Engineer: An arginine on a target helix meets a phenylalanine, an isoleucine and an aspartate from my 72-residue minibinder. The target is a response regulator receiver protein from Burkholderiaceae.

Target sequence: MSVYPHPSHCALWTNRCVDVDREQWRILVVDDNAFSAEALAAALESDGFDTRYAFSGVDALHAIDHWVPHVVILDITMPEHDGFATARVLRRIARTREAVIIAFTALGEEIVRPEGLHAGFDGYCQKGNPPAALVHLIARLVH

Starting binder: PRRPYTRKAKKGIARAAELTVEELEPLLDLEVAFAALRRQSEEDGDGPMTDNEAVDVFLDRIDLYDAKAAAQ

Structure prediction before any mutation:
């Protein structure tokens, strides 16, 4: 008897996708927990993505100065500016306005979705699952 | 509760509240807004505005613009 992790821990909320070949994708991970950010970035690098990380909304703004992500994996619960605030800023920057923004958080989807959609998030994955769940969600962002 | 805004951020927020929708619209560009906020803070004699302070003001501007635009 086998048990799957259910895809219900990850979801896409919009139709936004990445317009370039997957080999060119740049992914930014934003999480105030350095261990979590670095671990997720390493997992994404091992799957062939050009991946960087930042530890705050402000750090994310610096990270995109000369390197524009196609996908931003963004924690919600962060000090100073939470993930909702950070997403709202990213939607106002021309070079990241069309980036796919995925909430990656311990919070449940139903708590995050209403404000997440308003802030400009395109999808959601719950923390606490193997990184493969998020990788599978990201793989769906092809045109 | 959210941490209180700094005095510099409060000044920027108060100034934005006096602007029309048309005056706010160009200040919704992040690079333009940050440059203007930092310049104004130095002209006020308050020293350079930090990135966290500038983000606080910018987020308030988004909310203010949305509210003013909806009222029109």
């Amino acid at each position: 008897m086998s048990v799957y992790p259910h895809p219900s821990h990850c979801a896409l909320w919009t139709n936004r996708c990445v317009d370039v070949d997957r080999e060119q994708w740049r992914i930014l991970v934003v999480d105030d927990n350095a261990f979590s950010a670095e671990a997720l970035a390493a997992a994404l690098e091992s799957d062939g993505f050009d991946t960087r990380y930042a530890f705050s909304g402000v750090d994310a703004l610096h990270a995109i100065d000369h390197w524009v992500p196609h996908v931003v994996i963004l924690d919600i619960t962060m000090p100073e500016h939470d993930g909702f605030a950070t997403a709202r800023v990213l939607r106002r920057i021309a070079r990241t306005r069309e980036a796919v923004i995925i909430a990656f958080t311990a919070l449940g989807e139903e708590i995050v979705r209403p404000e997440g959609l308003h802030a400009g998030f395109d999808g959601y994955c719950q923390k606490g699952n193997p990184p493969a769940a998020l990788v599978h969600l990201i793989a769906r962002l092809v045109h | 509760p959210r941490r209180p805004y700094t005095r510099k951020a409060k000044k920027g927020i108060a100034r934005a509240a006096e602007l029309t929708v048309e005056e706010l619209e160009p200040l919704l560009d992040l690079e333009v807004a940050f440059a203007a906020l930092r310049r104004q803070s130095e002209e006020d004699g308050d020293g350079p505005m930090t990135d966290n302070e500038a983000v606080d003001v910018f987020l308030d501007r988004i909310d203010l613009y949305d509210a003013k635009a909806a009222a029109q």

Analyst: That is the target's R92, against binder F58, I62 and D66 on helix 4. Every structure and binding effect here is computed by a predictive model, and none is measured.

Engineer: What does L59E do to binding?

Analyst: Decline, and the predicted drop is large. Binder L59, on helix 4, rests against target A85 and V89, while the variant has no reliable pose. Burying a charge on that nonpolar patch is probably costly.

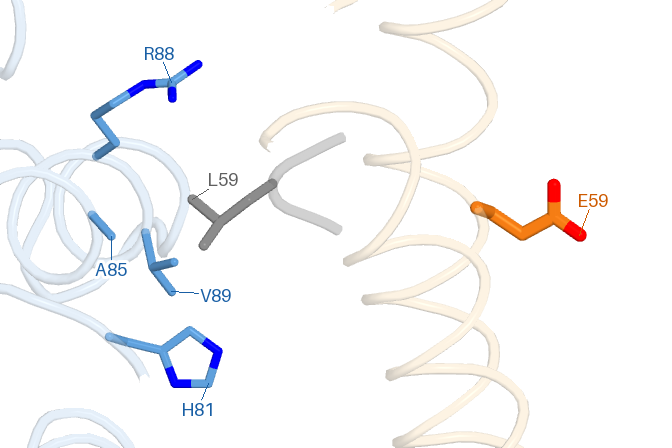
L59E overlaid on the parent's pose, with the old side chain gray, the new one orange and target H81, A85, R88 and V89 blue. The close-ups each come from a single predicted structure, whose polar contacts are dashed; the description keeps to bonds found in a majority of the models.

Engineer: Might E31D be expected to bind more poorly?

Analyst: No, predicted binding is similar. Either acid at this helix 3 position forms a salt bridge with target R95, so length seems to matter little. The parent keeps E31.

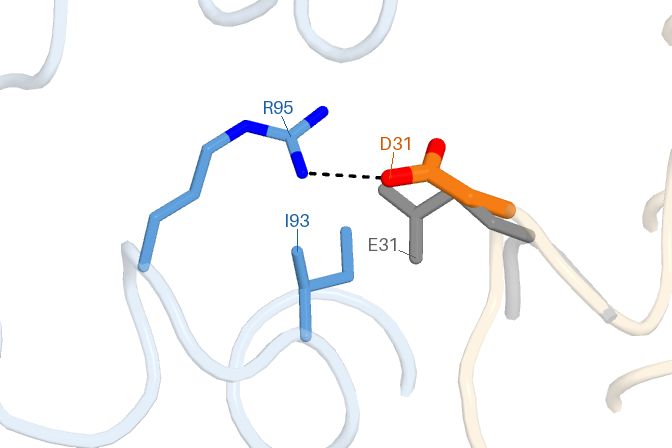
E31D beside target I93 and R95.

Engineer: Does I62L undermine what the parent does well?

Analyst: No, it builds on it, improving predicted binding, and is carried forward. Isoleucine touches target R92, while leucine also reaches R88, perhaps because it branches farther out. Binder L30 gains a backbone-to-backbone hydrogen bond with R92, though binder F58 loses target V89 and binder D66 loses its salt bridge to R92.

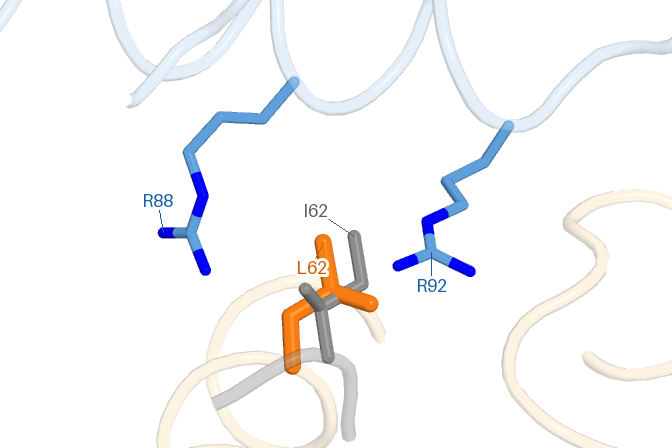
I62L beside target R88 and R92.

Engineer: After N52Y, does the binder hold on more or less avidly?

Analyst: More avidly, by prediction, so Y52 joins the parent. On helix 4, asparagine touches and hydrogen-bonds to target H81. Tyrosine gives up that bond but lies against target V58, E80 and H81. The broader packing seems to compensate, even as binder D51 slips off V58.

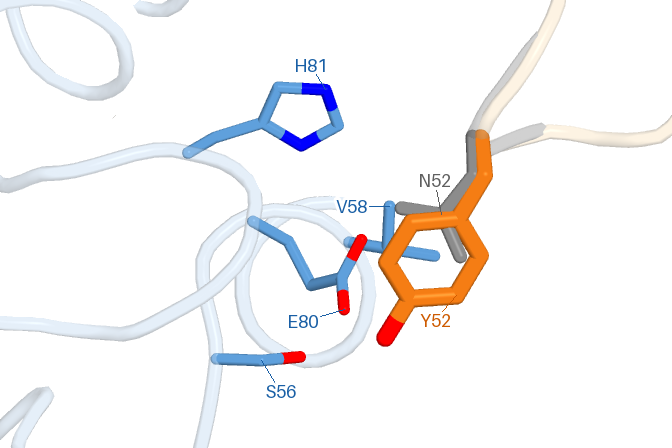
N52Y among target S56, V58, E80 and H81.

Engineer: Would ordering D60F give me a better binder?

Analyst: No, an equivalent one is predicted, so D60 stays. Neither residue at this helix 4 position keeps in contact with the target. Binder D51 regains target V58 without evident benefit.

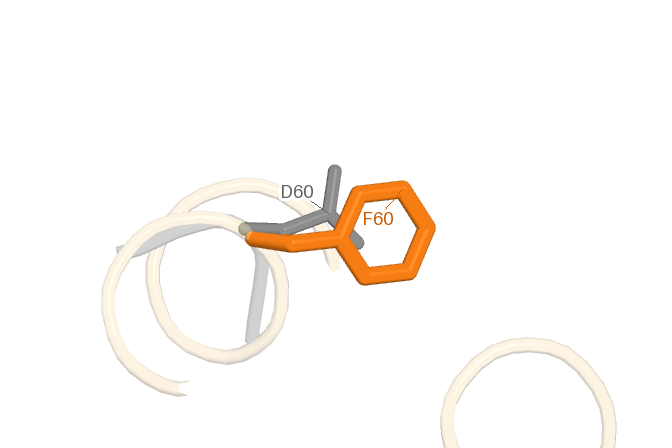
D60F, with no target residue near enough to draw.

Engineer: What is the verdict on L59Y?

Analyst: Decline, predicted to be steep. The parent's leucine nestles against target H81, A85 and V89, and the variant cannot be placed with confidence. Tyrosine may be too bulky there.

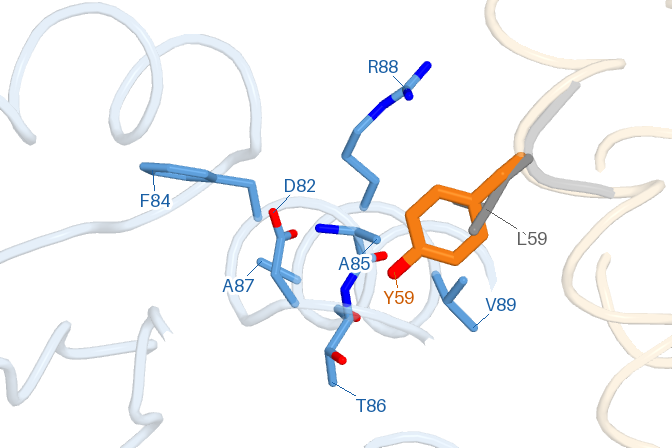
L59Y overlaid on the parent's pose, near target A85, T86, R88 and V89.

Engineer: Might F58I bind more poorly?

Analyst: Yes, far poorer binding is expected. The ring covers target V89 and R92 in this parent, whereas isoleucine only grazes V89, and binder L30 loses its backbone bond to R92. Isoleucine apparently lacks the reach.

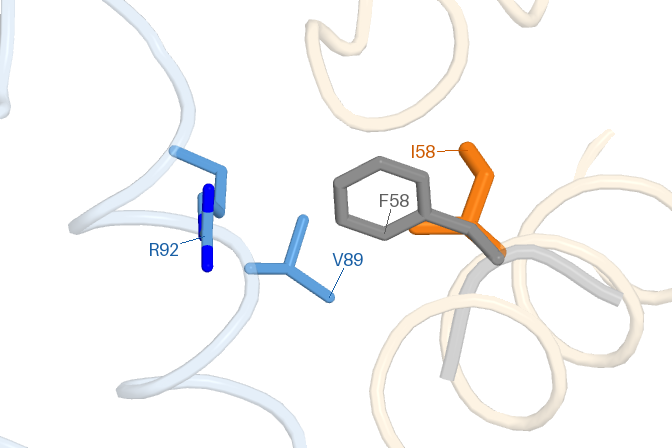
F58I beside target V89 and R92.

Engineer: Does D63G undercut the parent's strengths?

Analyst: Yes, severely, in the prediction. Binder D63, on helix 4, forms a salt bridge with target R88, and the variant finds no dependable pose. Glycine removes the charge and may also loosen the helix.

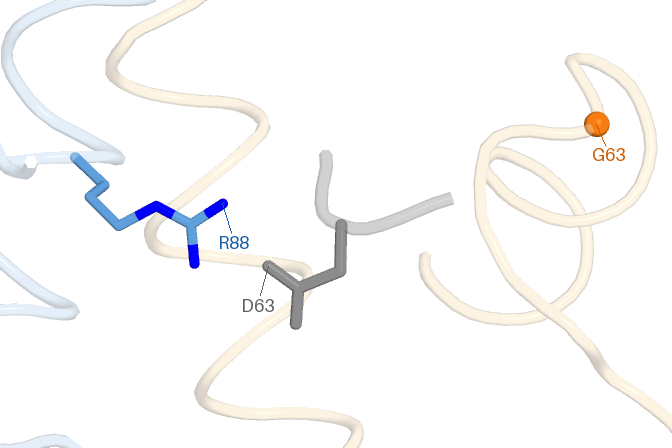
D63G overlaid on the parent's pose, near target R88.

Engineer: Is binding tighter or looser after L62G?

Analyst: Much looser, as modelled, with no trustworthy placement. Glycine has no side chain to lay against target R88 and R92 as leucine does, which probably contributes.

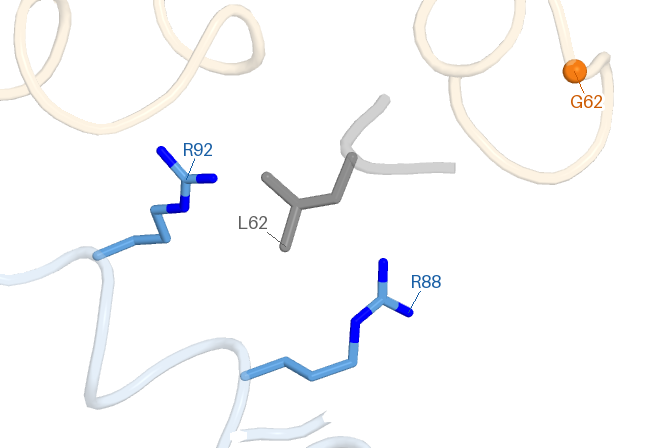
L62G overlaid on the parent's pose, near target R88 and R92.

Engineer: Would D63Y be a better binder to order?

Analyst: No, a far worse one is predicted, its pose uncertain. Both tyrosine and glycine fail here, suggesting that what counts is the negative charge facing target R88.

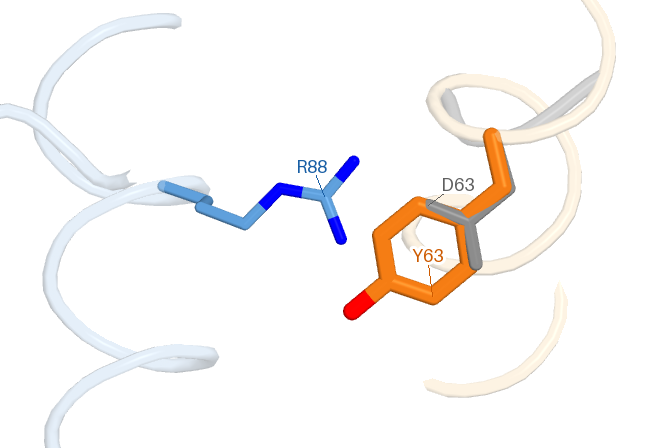
D63Y overlaid on the parent's pose, near target R88.

Engineer: Sum up L62K.

Analyst: Decline, a large one by prediction, and no clear pose emerges. Lysine would put a positive charge where leucine meets target R88 and R92, so repulsion is plausible.

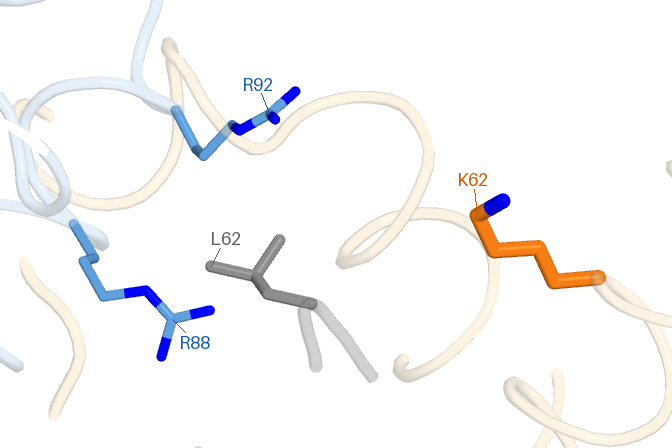
L62K overlaid on the parent's pose, near target R88 and R92.

Engineer: Should I expect poorer binding from D29N?

Analyst: Yes, poorer binding is predicted. This binder loop aspartate brushes target R92 and R97. Asparagine brushes only R92, and binder L30 loses touch with target L61. The acid may supply a loose attraction to those arginines.

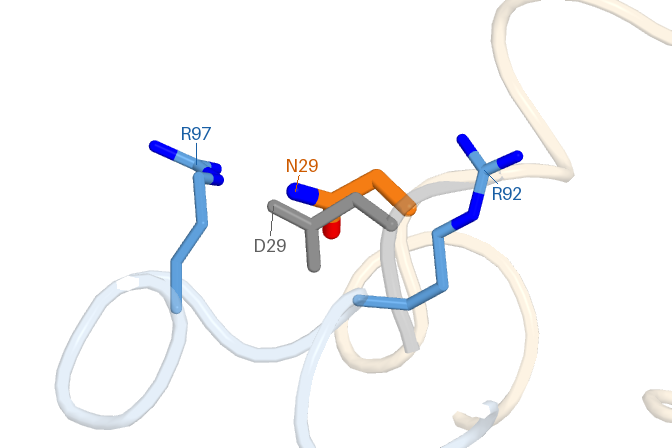
D29N beside target R92 and R97.

Engineer: Does L62Y undermine the parent?

Analyst: Yes, predicted binding falls sharply, and the variant has no convincing pose. Tyrosine is uncharged, so the trouble may be its shape, a rigid ring where leucine fits against target R88 and R92.

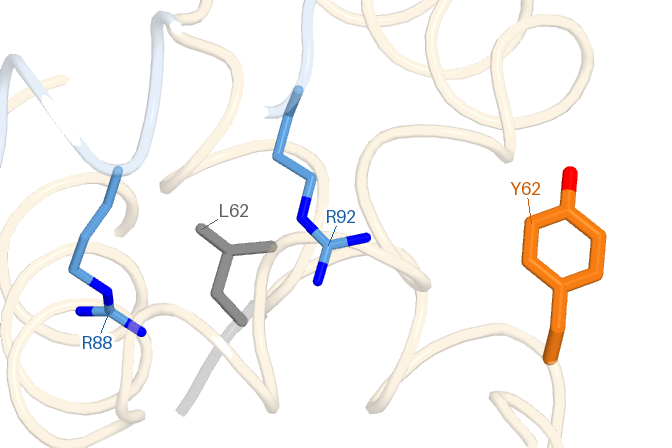
L62Y overlaid on the parent's pose, near target R88 and R92.

Engineer: With D51L, is binding more or less avid?

Analyst: Far less, the prediction suggests. Binder D51, on helix 4, hydrogen-bonds to target H62. Leucine's side chain cannot, which may be why the variant has no settled pose.

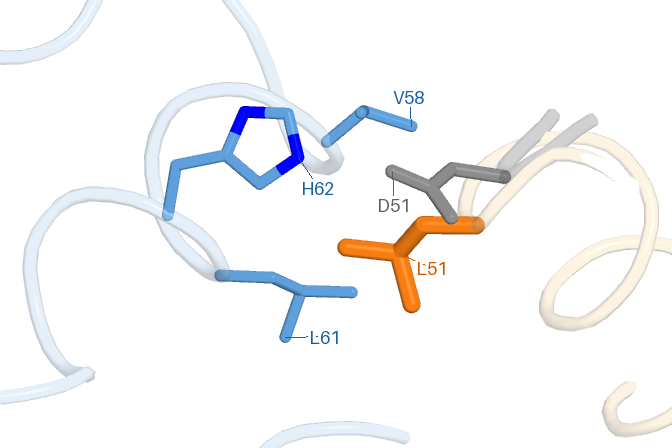
D51L overlaid on the parent's pose, near target V58, L61 and H62.

Engineer: Would ordering R61I get me a better binder?

Analyst: Yes, a better one is predicted, and this round supplies the new parent. Neither residue at this helix 4 position steadily touches the target. Binder D51 regains target V58, but that also happens with the neutral D60F swap, so the contacts don't explain the gain.

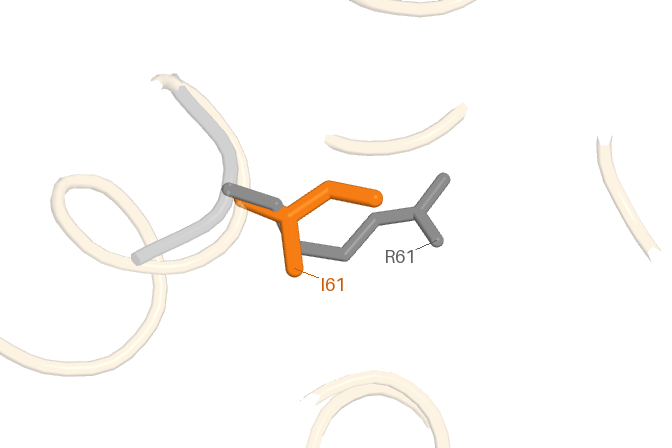
R61I, with no target residue near enough to draw.

Engineer: A verdict on the effect of L59F?

Analyst: Decline, and a large one as computed. Phenylalanine keeps leucine's target A85 and V89 and adds L61, H81 and T86, but the pose shifts. Binder L30 loses target V89 and its backbone bond to R92, the packing of binder D51 and V55 rearranges, and binder D56 nears the like-charged target E80. The ring seems to push the binder out of position.

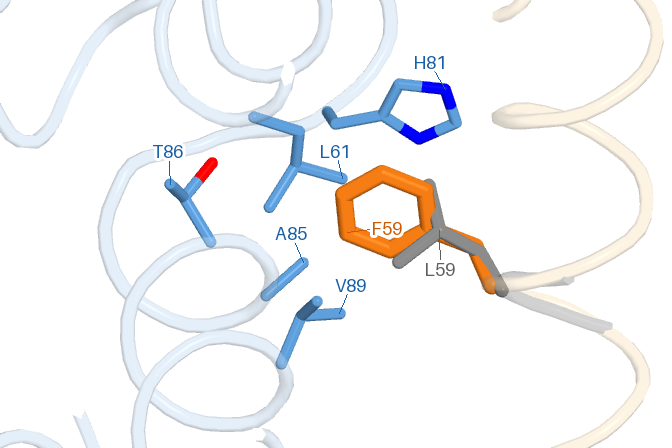
L59F, with the parent overlaid on the new pose, among target L61, H81, A85, T86 and V89.

Engineer: Might F58W bind more weakly?

Analyst: Yes, much weaker binding is expected. Tryptophan still touches target V89 and R92, but binder L30 loses V89 and its backbone bond to R92. The larger ring may crowd L30 aside.

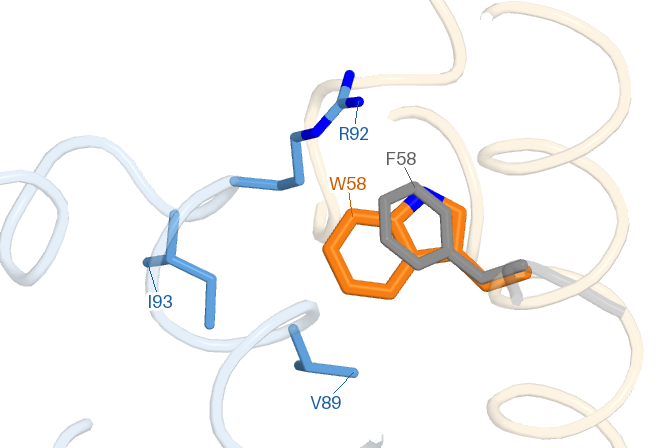
F58W beside target V89, R92 and I93.

Engineer: Does L30S erode what the parent achieves?

Analyst: Yes, predicted binding is worse. This helix 3 leucine sits against target L61, V89 and I93. Serine keeps the backbone bond and adds a hydrogen bond to target R92's backbone, which apparently cannot replace the lost nonpolar packing.

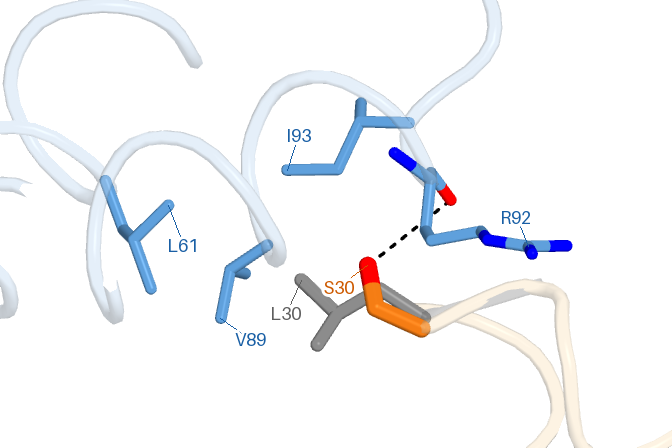
L30S among target L61, V89, R92 and I93.

Engineer: After L62R, is the grip stronger or weaker?

Analyst: Far weaker, by prediction, with no credible pose. As with lysine, a positive side chain in place of leucine probably repels target R88 and R92.

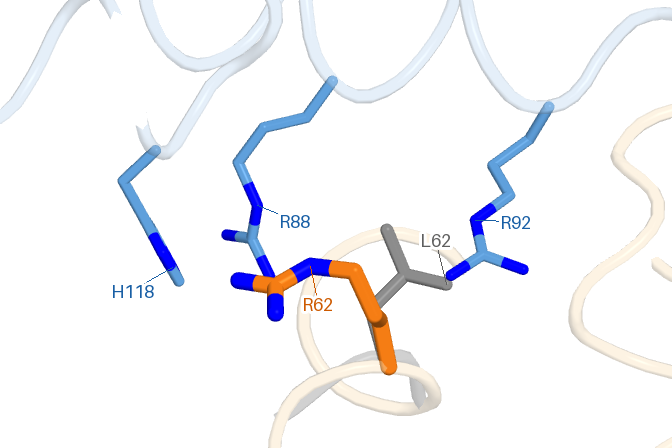
L62R overlaid on the parent's pose, near target R88, R92 and H118.

Engineer: Which design comes out best?

Analyst: The one carrying I62L, N52Y and R61I, which has a confidently modelled interface and is predicted to bind far better than the start.

Final binder: PRRPYTRKAKKGIARAAELTVEELEPLLDLEVAFAALRRQSEEDGDGPMTDYEAVDVFLDILDLYDAKAAAQ

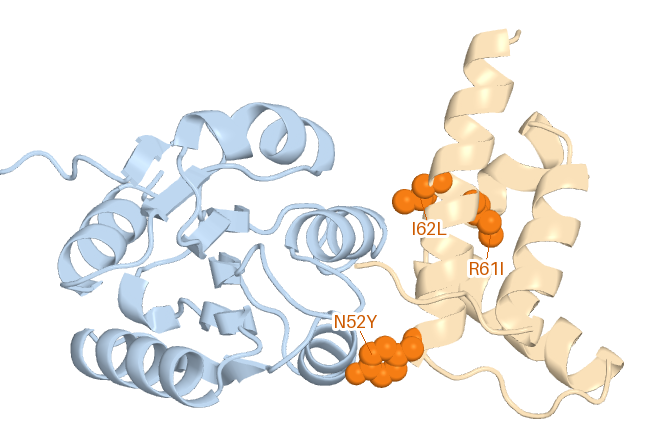
The final complex, with the target pale blue, the binder pale orange and the side chains changed by I62L, N52Y and R61I as orange spheres.

Engineer: So what does this target want from a binder?

Analyst: The predictions favor a closely fitted nonpolar core: binder L30 on target L61, V89 and I93, binder F58 on target V89 and R92, binder L59 on target A85 and V89, and binder L62 along target R88 and R92. They also favor tyrosine at binder position 52, across target V58, E80 and H81, and, for unclear reasons, isoleucine at binder position 61.

Around that core they favor acids, with binder D63 facing target R88, D29 facing target R97 and D51 facing target H62. Either acid serves at binder position 31, opposite target R95. Binder R3 on target E80, and binder V55 and D56 on target H81, persist but are untested.

The predictions argue against removing the acids at binder positions 29, 51 and 63, and against a charge or ring at 59, isoleucine or tryptophan at 58, serine at 30, and glycine, tyrosine or a positive charge at 62.